The surface covered by the binder on this Streptomyces peptidoglycan-binding protein was a largely helical patch of leucines and aromatic side chains, bordered by charged residues and loops. The binder was a three-helix minibinder of 65 residues.

Target sequence: MDDDEIDRHVFEKLDEMEGVLTTRPEFGDFASWPANAQLATLSMCWALGPKFPFPKFQGHVASRNWVGAADECHFTPDVGTIIIRNKLDRAHLLLADKVEVQGLPTEQIALDLSDVFGVQGALLTLGFKPLAQDGADGPRTRGKVTEFQSANGLAQNGAFNDPDTVSGLASQLSGLGFTVFGV

Starting binder: MPDTFKSVEEAKEAQYELHRKAARSRNPRHQLGAILLHEEVLEAERTGKIPERALNKFRDIAREL

The predicted pose of the binder on its target:
């Protein structure tokens, strides 16, 4: 690995990779994409470099087929943080489709509270860390749900799908400007 | 931001304020930055060590946000 890349400012590196990405034919209108699609694609750039050769993914984003792109964003090996990254990128591309199809604001990141993965994402966004966004309702997830519940005067049952908890998460996220599904 | 963290627990605490700033930003690049920082915290928890690249991400995000 290039030592200069190790020491670079994160946002300067993201800007540089976006600059390279947008010279590619399929990514020329990147600035107009839903924020969720921009996030997922930059996440891929961070892992793979901005010249990643994913022809099927490239075809899908060129036609704004975010569901198709979600099926083609997976990279290997499926170990460690790459497992989480693959789930994250897919989920954001699916959310990009939901926002665009429903005519909702595309400048805002959307979140979906309908499953464990989405609730984990909401907890992380609100600062209930550390927590792996892995889609598994394990002890750490139940603990962070309980922390959210305690901080908000809710029943401390640790249940990610508790209706009052989901409503509370949605209310706080909406107040911060996120589009929220799954309430 | 300190020059170094004396423990993984200190790094976890320092992440708290930065996440709130990222959550208030509607820029997806800031959201991704917070995700990348959190990956470093999870790795540090696993290894018990905080490498220089993780400290640099803390500094970069704190400056930007």
């Amino acid at each position: 690995m290039d030592d200069d890349e190790i020491d670079r400012h994160v946002f300067e590196k993201l800007d540089e990779m976006e600059g390279v990405l947008t010279t590619r034919p399929e990514f020329g209108d990147f600035a107009s994409w839903p924020a969720n699609a921009q996030l997922a694609t930059l996440s891929m750039c961070w892992a793979l470099g901005p010249k990643f050769p994913f022809p099927k993914f490239q075809g899908h984003v060129a036609s704004r087929n975010w569901v198709g792109a979600a099926d083609e964003c997976h990279f290997t090996p499926d170990v460690g943080t790459i497992i989480i990254r693959n789930k994250l990128d897919r989920a954001h591309l699916l959310l990009a489709d939901k926002v665009e199809v429903q005519g909702l604001p595309t400048e805002q990141i959307a979140l979906d509270l309908s499953d464990v993965f989405g609730v984990q994402g909401a907890l992380l966004t609100l600062g209930f860390k550390p927590l792996a966004q892995d889609g598994a309702d394990g002890p750490r997830t139940r603990g962070k749900v309980t922390e959210f519940q305690s901080a908000n005067g809710l029943a401390q049952n640790g249940a990610f799908n508790d209706p009052d908890t989901v409503s509370g998460l949605a209310s706080q996220l909406s107040g911060l400007g996120f589009t929220v599904f799954g309430v | 931001m300190p020059d170094t963290f004396k423990s993984v627990e200190e790094a976890k605490e320092a992440q708290y304020e930065l996440h709130r700033k990222a959550a208030r930003s509607r820029n997806p690049r800031h959201q991704l930055g917070a995700i990348l920082l959190h990956e470093e915290v999870l790795e540090a928890e696993r290894t018990g060590k905080i490498p220089e690249r993780a400290l640099n991400k803390f500094r970069d995000i704190a400056r930007e946000l």

All structures and binding effects here were computed by a predictive model, and none was measured. Each variant was made from, and compared with, the best design so far, called the incumbent. Residues belong to the binder unless marked as the target's.

## Variant 1: two histidines

His19 to Phe with His38 to Ile had a strongly negative predicted effect. His19 had hydrogen-bonded to the backbone of target Leu126 and Gly127, and His38 to that of target Leu131. Neither new side chain can make such bonds, which may explain why no reliable complex emerged.

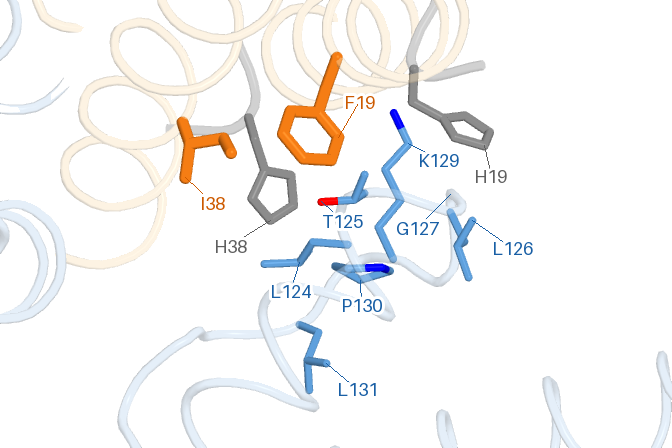
His19 to Phe and His38 to Ile near target Leu126, Gly127 and Leu131, with old side chains gray, new ones orange and target residues blue. Throughout, dashed lines are the polar contacts of just the one model drawn; the discussion ignores those that don't recur across predictions.

## Variant 2: around the first turn

Predicted binding fell sharply with Arg24 to Lys, Pro28 to Tyr and His30 to Arg. Early in helix 2, Pro28 had rested against target Ala35, Gln38 and Leu39, and His30 against target Phe11, while Arg24 only grazed the target. The binder's placement became uncertain, perhaps because this mostly nonpolar patch suited neither added bulk nor charge.

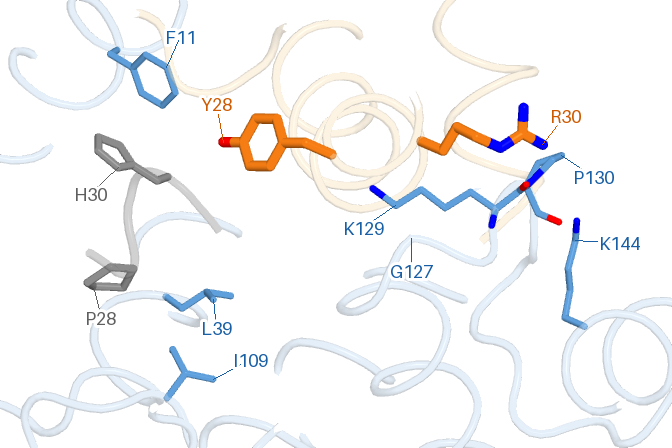
Pro28 to Tyr and His30 to Arg, overlaid on the incumbent's pose near target Phe11 and Leu39.

## Variant 3: along helix 1

Lys12 to Val and His19 to Asn were expected to give a much weaker binder. Lys12 had touched target Pro130, and His19 had bonded to the same loop. Asparagine may be too short to replace histidine there, though the variant gave no dependable structure to check.

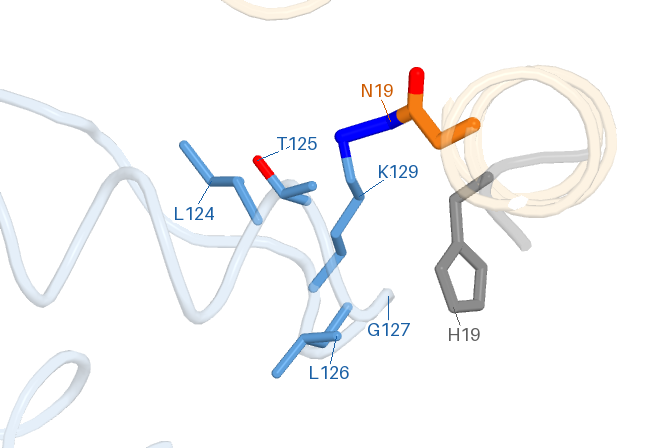
His19 to Asn beside target Leu126, Gly127 and Lys129.

## Variant 4: positions 29, 31 and 53

Arg29 to Val, Gln31 to Val and Arg53 to Tyr were predicted to destabilize the complex severely, leaving its arrangement unresolved. Valine could not keep Arg29's salt bridge to target Glu18, a plausible cost. Gln31 had lain against target Phe178, whereas Arg53 had no consistent partner.

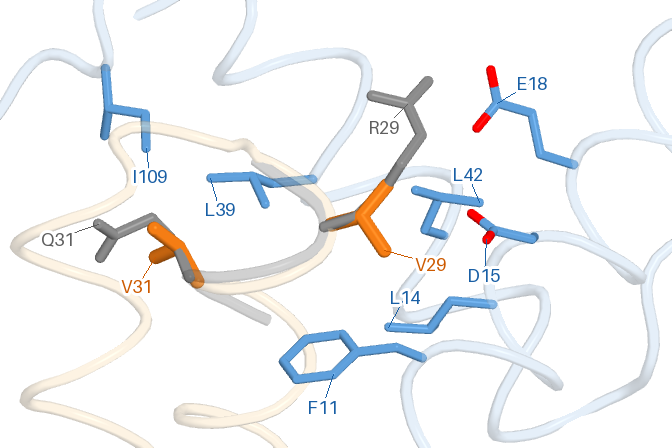
Arg29 to Val and Gln31 to Val near target Glu18, Leu42 and Ile109.

## Variant 5: positions 20 and 42

Arg20 to Gln and Leu42 to Glu improved predicted binding, and both were carried forward. Unlike the arginine, Gln20 engaged target Leu126, hydrogen-bonding to its backbone. Position 42 only brushed the target before and after. Elsewhere, Arg29 gained a salt bridge to target Asp15 and His19 lost its bond to target Gly127, so the benefit could not be traced to one mutation.

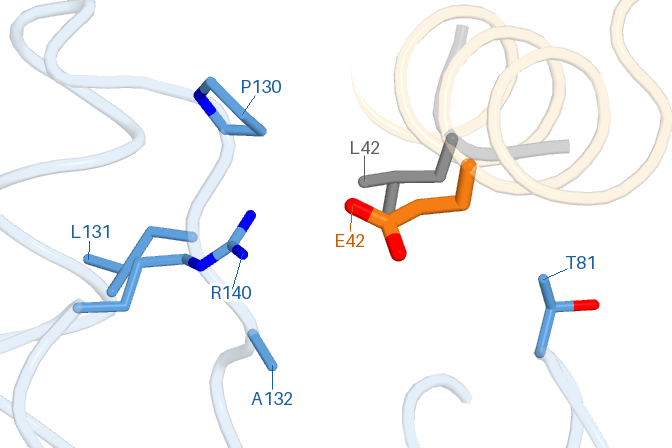
Leu42 to Glu among target Thr81, Leu131 and Arg140.

## Variant 6: positions 20, 31 and 39

For Gln20 to Leu, Gln31 to Thr and Glu39 to Arg, the predicted effect was large and negative. Glu39's salt bridge to target Arg85 gave way to two neighbouring positive charges, a likely source of repulsion. Leu20 also traded a backbone hydrogen bond for contact with target Leu176, and Thr31 scarcely reached the surface.

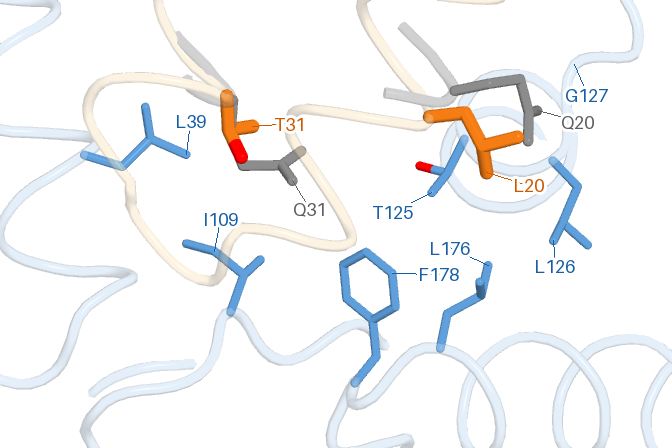
Gln20 to Leu and Gln31 to Thr near target Ile109, Leu126 and Leu176.

## Variant 7: two asparagines

Gln15 to Asn with Leu32 to Asn greatly reduced predicted binding, and no trustworthy placement remained. Leu32 had sat among target Leu14, Leu42 and Ser43, a mostly hydrophobic site where an amide is probably costly to bury. Shortening Gln15 may also have broken its hydrogen bond to target Lys129.

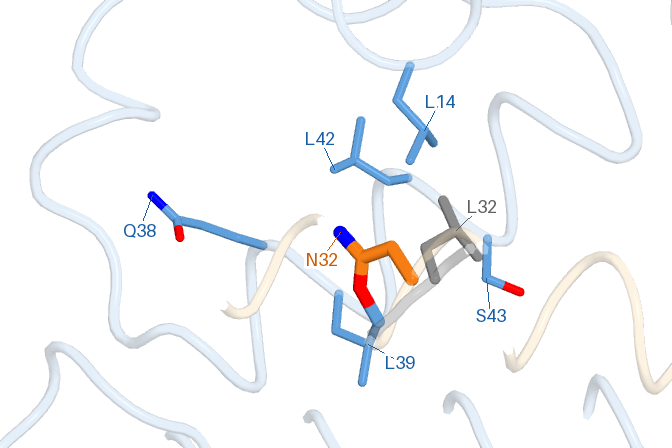
Leu32 to Asn among target Leu14, Leu42 and Ser43.

## Variant 8: positions 36, 41 and 60

With Leu36 to Met, Val41 to Ile and Asp60 to Ser, the design was expected to be a stronger binder and became the incumbent. Leu36 had touched only target Trp46, but the longer, flexible methionine also reached target Val10 and Leu14. Asp60 had bonded to target His9, whereas Ser60 bonded to the backbone of target Arg8 and Val10. Either change could have tightened the fit; position 41 stayed off the interface.

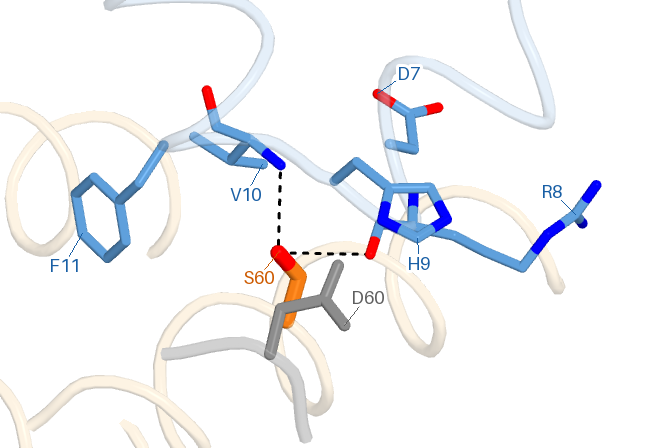
Asp60 to Ser beside target Arg8, His9 and Val10.

## Variant 9: positions 26 and 39

Arg26 to Thr and Glu39 to Lys were predicted to destabilize the complex greatly. From its loop, Arg26 had hydrogen-bonded to target Gln108 and Gly177 and leaned on target Phe178; threonine met only target Glu107. Lys39, like arginine before it, put a positive charge beside target Arg85. Both changes probably contributed.

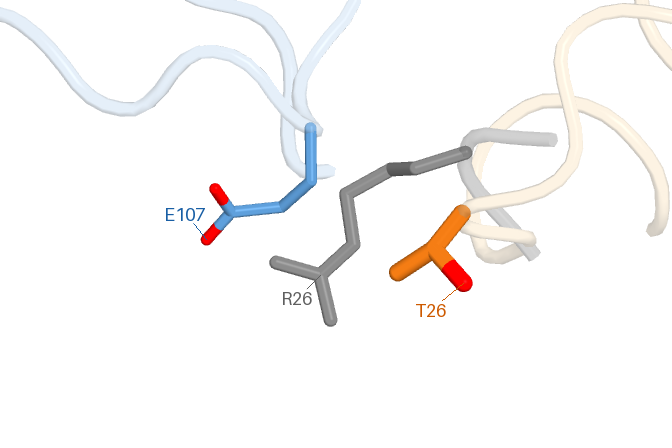
Arg26 to Thr near target Glu107, with the incumbent overlaid on the variant's pose.

## Variant 10: two glutamines

The predicted effect of Tyr16 to Gln and Arg24 to Gln was positive, and both were kept. Gln16 retained tyrosine's hydrogen bond to the backbone of target Leu131, while giving up target Leu124. Arg24 had merely skimmed target Leu176, but Gln24 bonded to the backbone of target Thr125. Neutral amides, which both donate and accept hydrogen bonds, seemed suited to this stretch of accessible backbone.

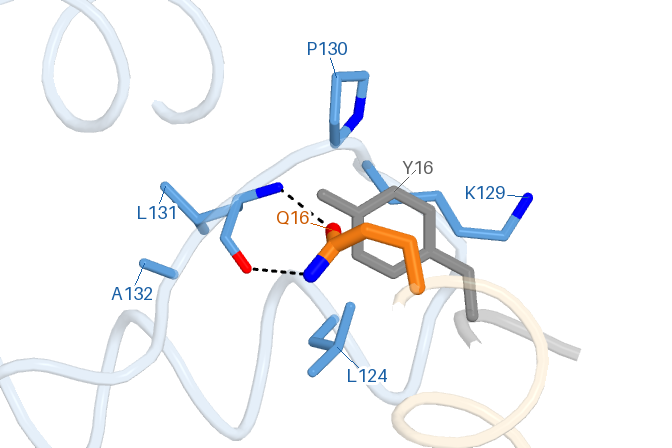
Tyr16 to Gln against target Lys129, Pro130 and Leu131.

## Variant 11: positions 16 and 33

Gln16 to Tyr together with Gly33 to Ala left predicted binding far lower. The restored tyrosine lay against target Gly127 and Lys129 without bonding to target Leu131. Ala33 met target Phe11, where glycine had made no lasting contact. Since tyrosine had been tolerated earlier, the added methyl group may have nudged the binder out of position.

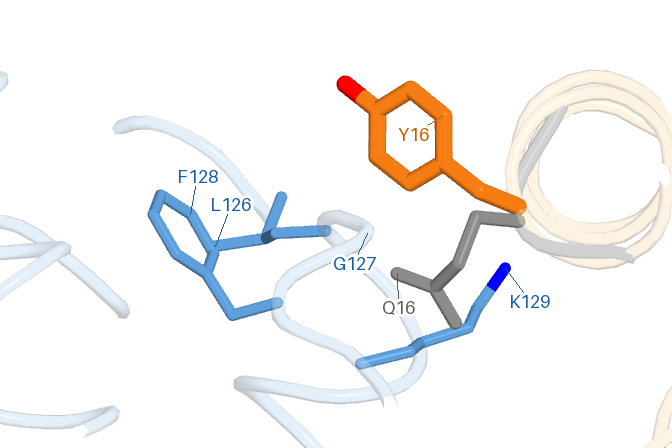
Gln16 to Tyr near target Gly127 and Lys129, with the incumbent overlaid on the variant's pose.

## Variant 12: across three helices

Glu17 to Lys, Met36 to Leu and Asn56 to Arg reduced predicted binding. Position 17 lost its salt bridge to target Lys129, and Leu36 kept target Trp46 but no longer reached target Val10 or Leu14. A new salt bridge from Arg56 to target Asp7 apparently did not compensate.

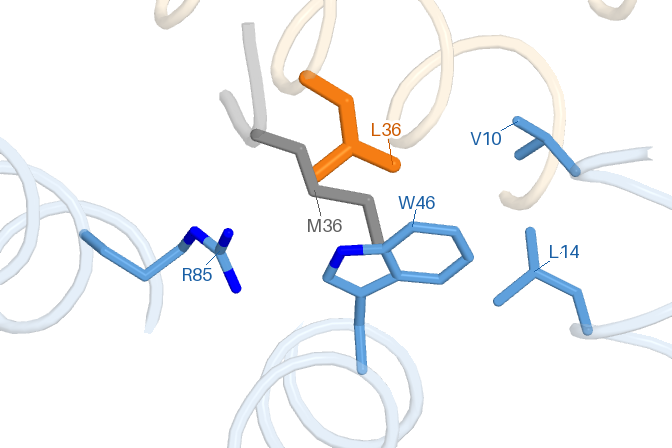
Met36 to Leu among target Val10, Leu14 and Trp46.

## Variant 13: positions 20 and 60

Gln20 to Leu plus Ser60 to Asp was expected to make a far weaker binder. Gln20's contact with target Lys129 faded to a glancing one. Asp60 moved onto target His9 and Val10, losing the bond that serine by then made to the backbone of target Asp7. Its negative charge may have been unwelcome near that acidic residue.

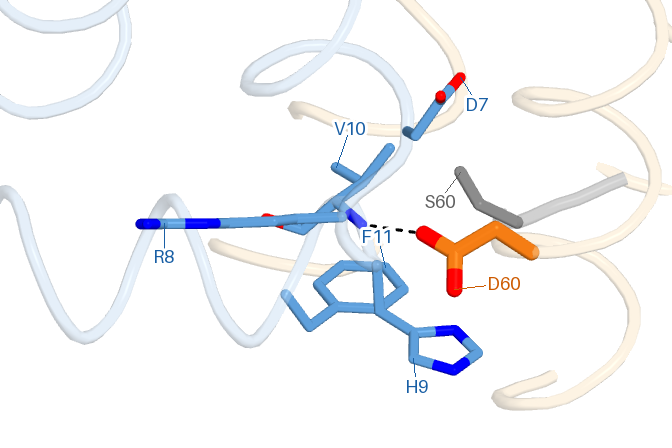
Ser60 to Asp beside target Asp7, Arg8, His9 and Val10.

## Variant 14: positions 23 and 31

After Ala23 to Tyr and Gln31 to Ile, predicted binding was essentially unchanged, and the incumbent stayed. Tyr23 reached target Leu111 and Phe178 and bonded to target Gln133, while Ile31 added target Leu39. Nearby Gln24 and Arg26 lost contacts, possibly cancelling those gains.

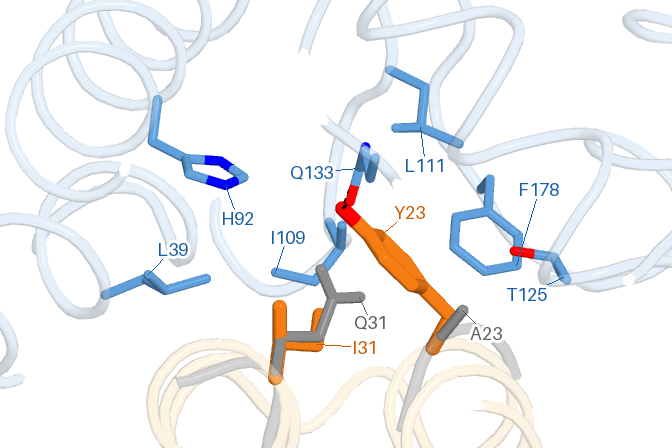
Ala23 to Tyr and Gln31 to Ile near target Leu39, Gln133 and Phe178.

## Variant 15: positions 16, 33 and 56

Gln16 to Tyr, Gly33 to Ala and Asn56 to Arg had a strongly negative predicted effect. Tyr16 held only target Pro130, and Arg56 lost asparagine's contacts with target Asp7 and Arg8. Ala33 again met target Phe11, consistent with crowding, although it was never separated from the tyrosine mutation.

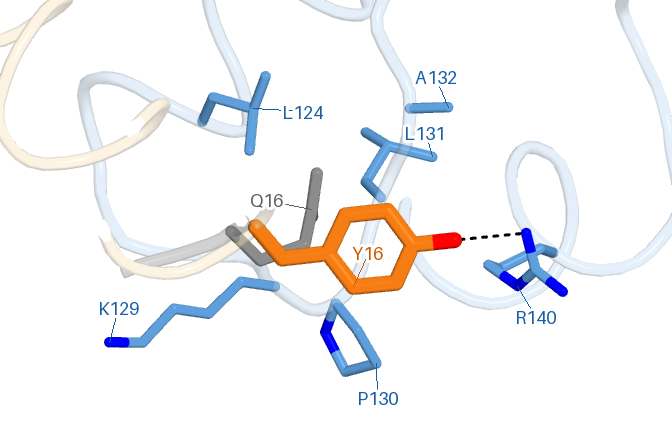
Gln16 to Tyr beside target Lys129, Pro130 and Leu131.

## Variant 16: along helix 2

Ile35 to Tyr, Glu39 to Gln and Glu42 to Lys cut predicted binding steeply, with no convincing complex. Ile35 had rested on target Leu88, and Glu42 on target Ile84. Tyrosine may have been too bulky, and exchanging two acids for an amide and a base probably suited target Arg85 poorly.

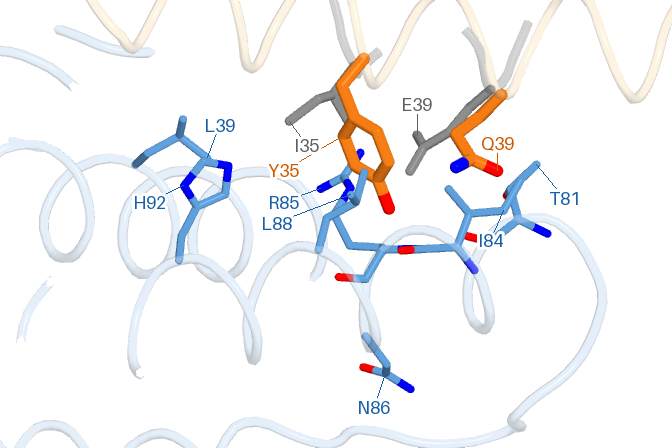
Ile35 to Tyr and Glu39 to Gln, overlaid on the incumbent's pose near target Arg85 and Leu88.

## Variant 17: positions 28 and 63

Pro28 to Ile and Arg63 to Asp were predicted to be highly destabilizing, and the binder found no settled position. Proline had fitted against target Ala35, Leu39 and Ile109, and its rigid ring may also have shaped the start of helix 2. Aspartate could not donate a hydrogen bond to the backbone of target Arg8 as Arg63 had.

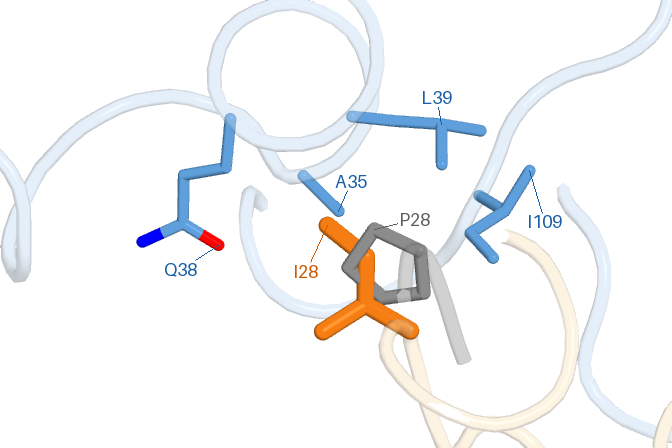
Pro28 to Ile among target Ala35, Leu39 and Ile109.

## Variant 18: positions 26 and 64

Arg26 to Glu with Glu64 to Leu was expected to bind much more weakly and gave no reliable structure. The charge reversal probably dismantled Arg26's side-chain bonds to target Gln108 and Gly177. Glu64 had touched target Phe11, and the contacts did not reveal leucine's part.

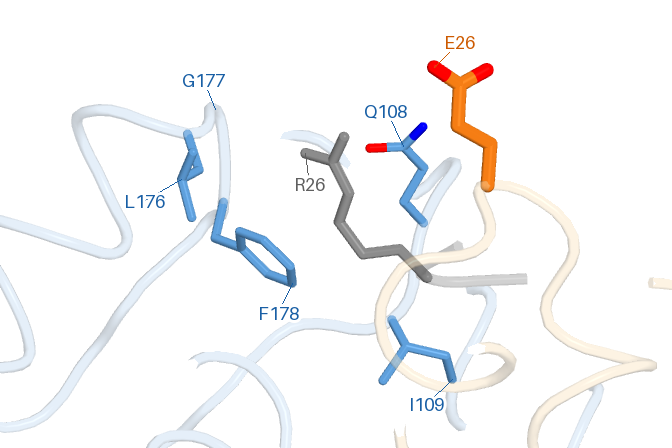
Arg26 to Glu, overlaid on the incumbent's pose near target Gln108, Gly177 and Phe178.

## The resulting design

Variant 10 was the best overall, with predicted binding far above the start. It carried Tyr16 to Gln, Arg20 to Gln, Arg24 to Gln, Leu36 to Met, Val41 to Ile, Leu42 to Glu and Asp60 to Ser.

Final binder: MPDTFKSVEEAKEAQQELHQKAAQSRNPRHQLGAIMLHEEIEEAERTGKIPERALNKFRSIAREL

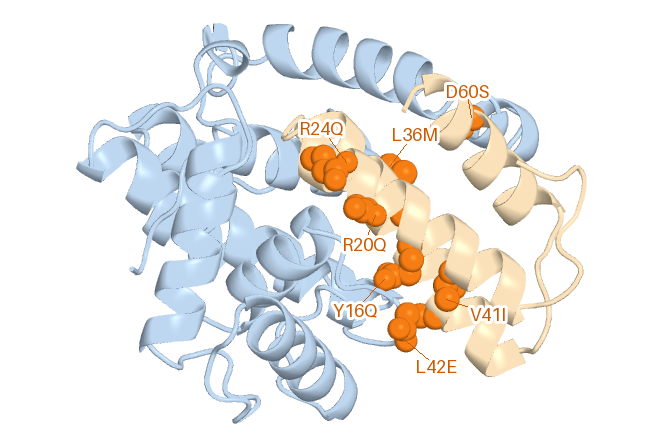
The final complex, with the target pale blue, the binder pale orange and mutated side chains as orange spheres.

Because mutations always came in groups, preferences at single positions remained inferences. Along helix 2, the predictions favored a nonpolar core: compact Pro28, aliphatic Leu32 and Ile35, and a long Met36 reaching target Val10, Leu14 and Trp46. Around it they favored complementary charges, with Glu17, Arg29 and Glu39 facing target Lys129, Glu18 and Arg85, respectively. At the edges they favored side chains that hydrogen-bond to target backbone, namely Gln16, Gln24, Arg26, Ser60 and Arg63.

They disfavored variants with a positive charge at 39, a polar residue at 32, larger residues at 28 or 33, leucine at 20, or a replacement for His19 or Arg26.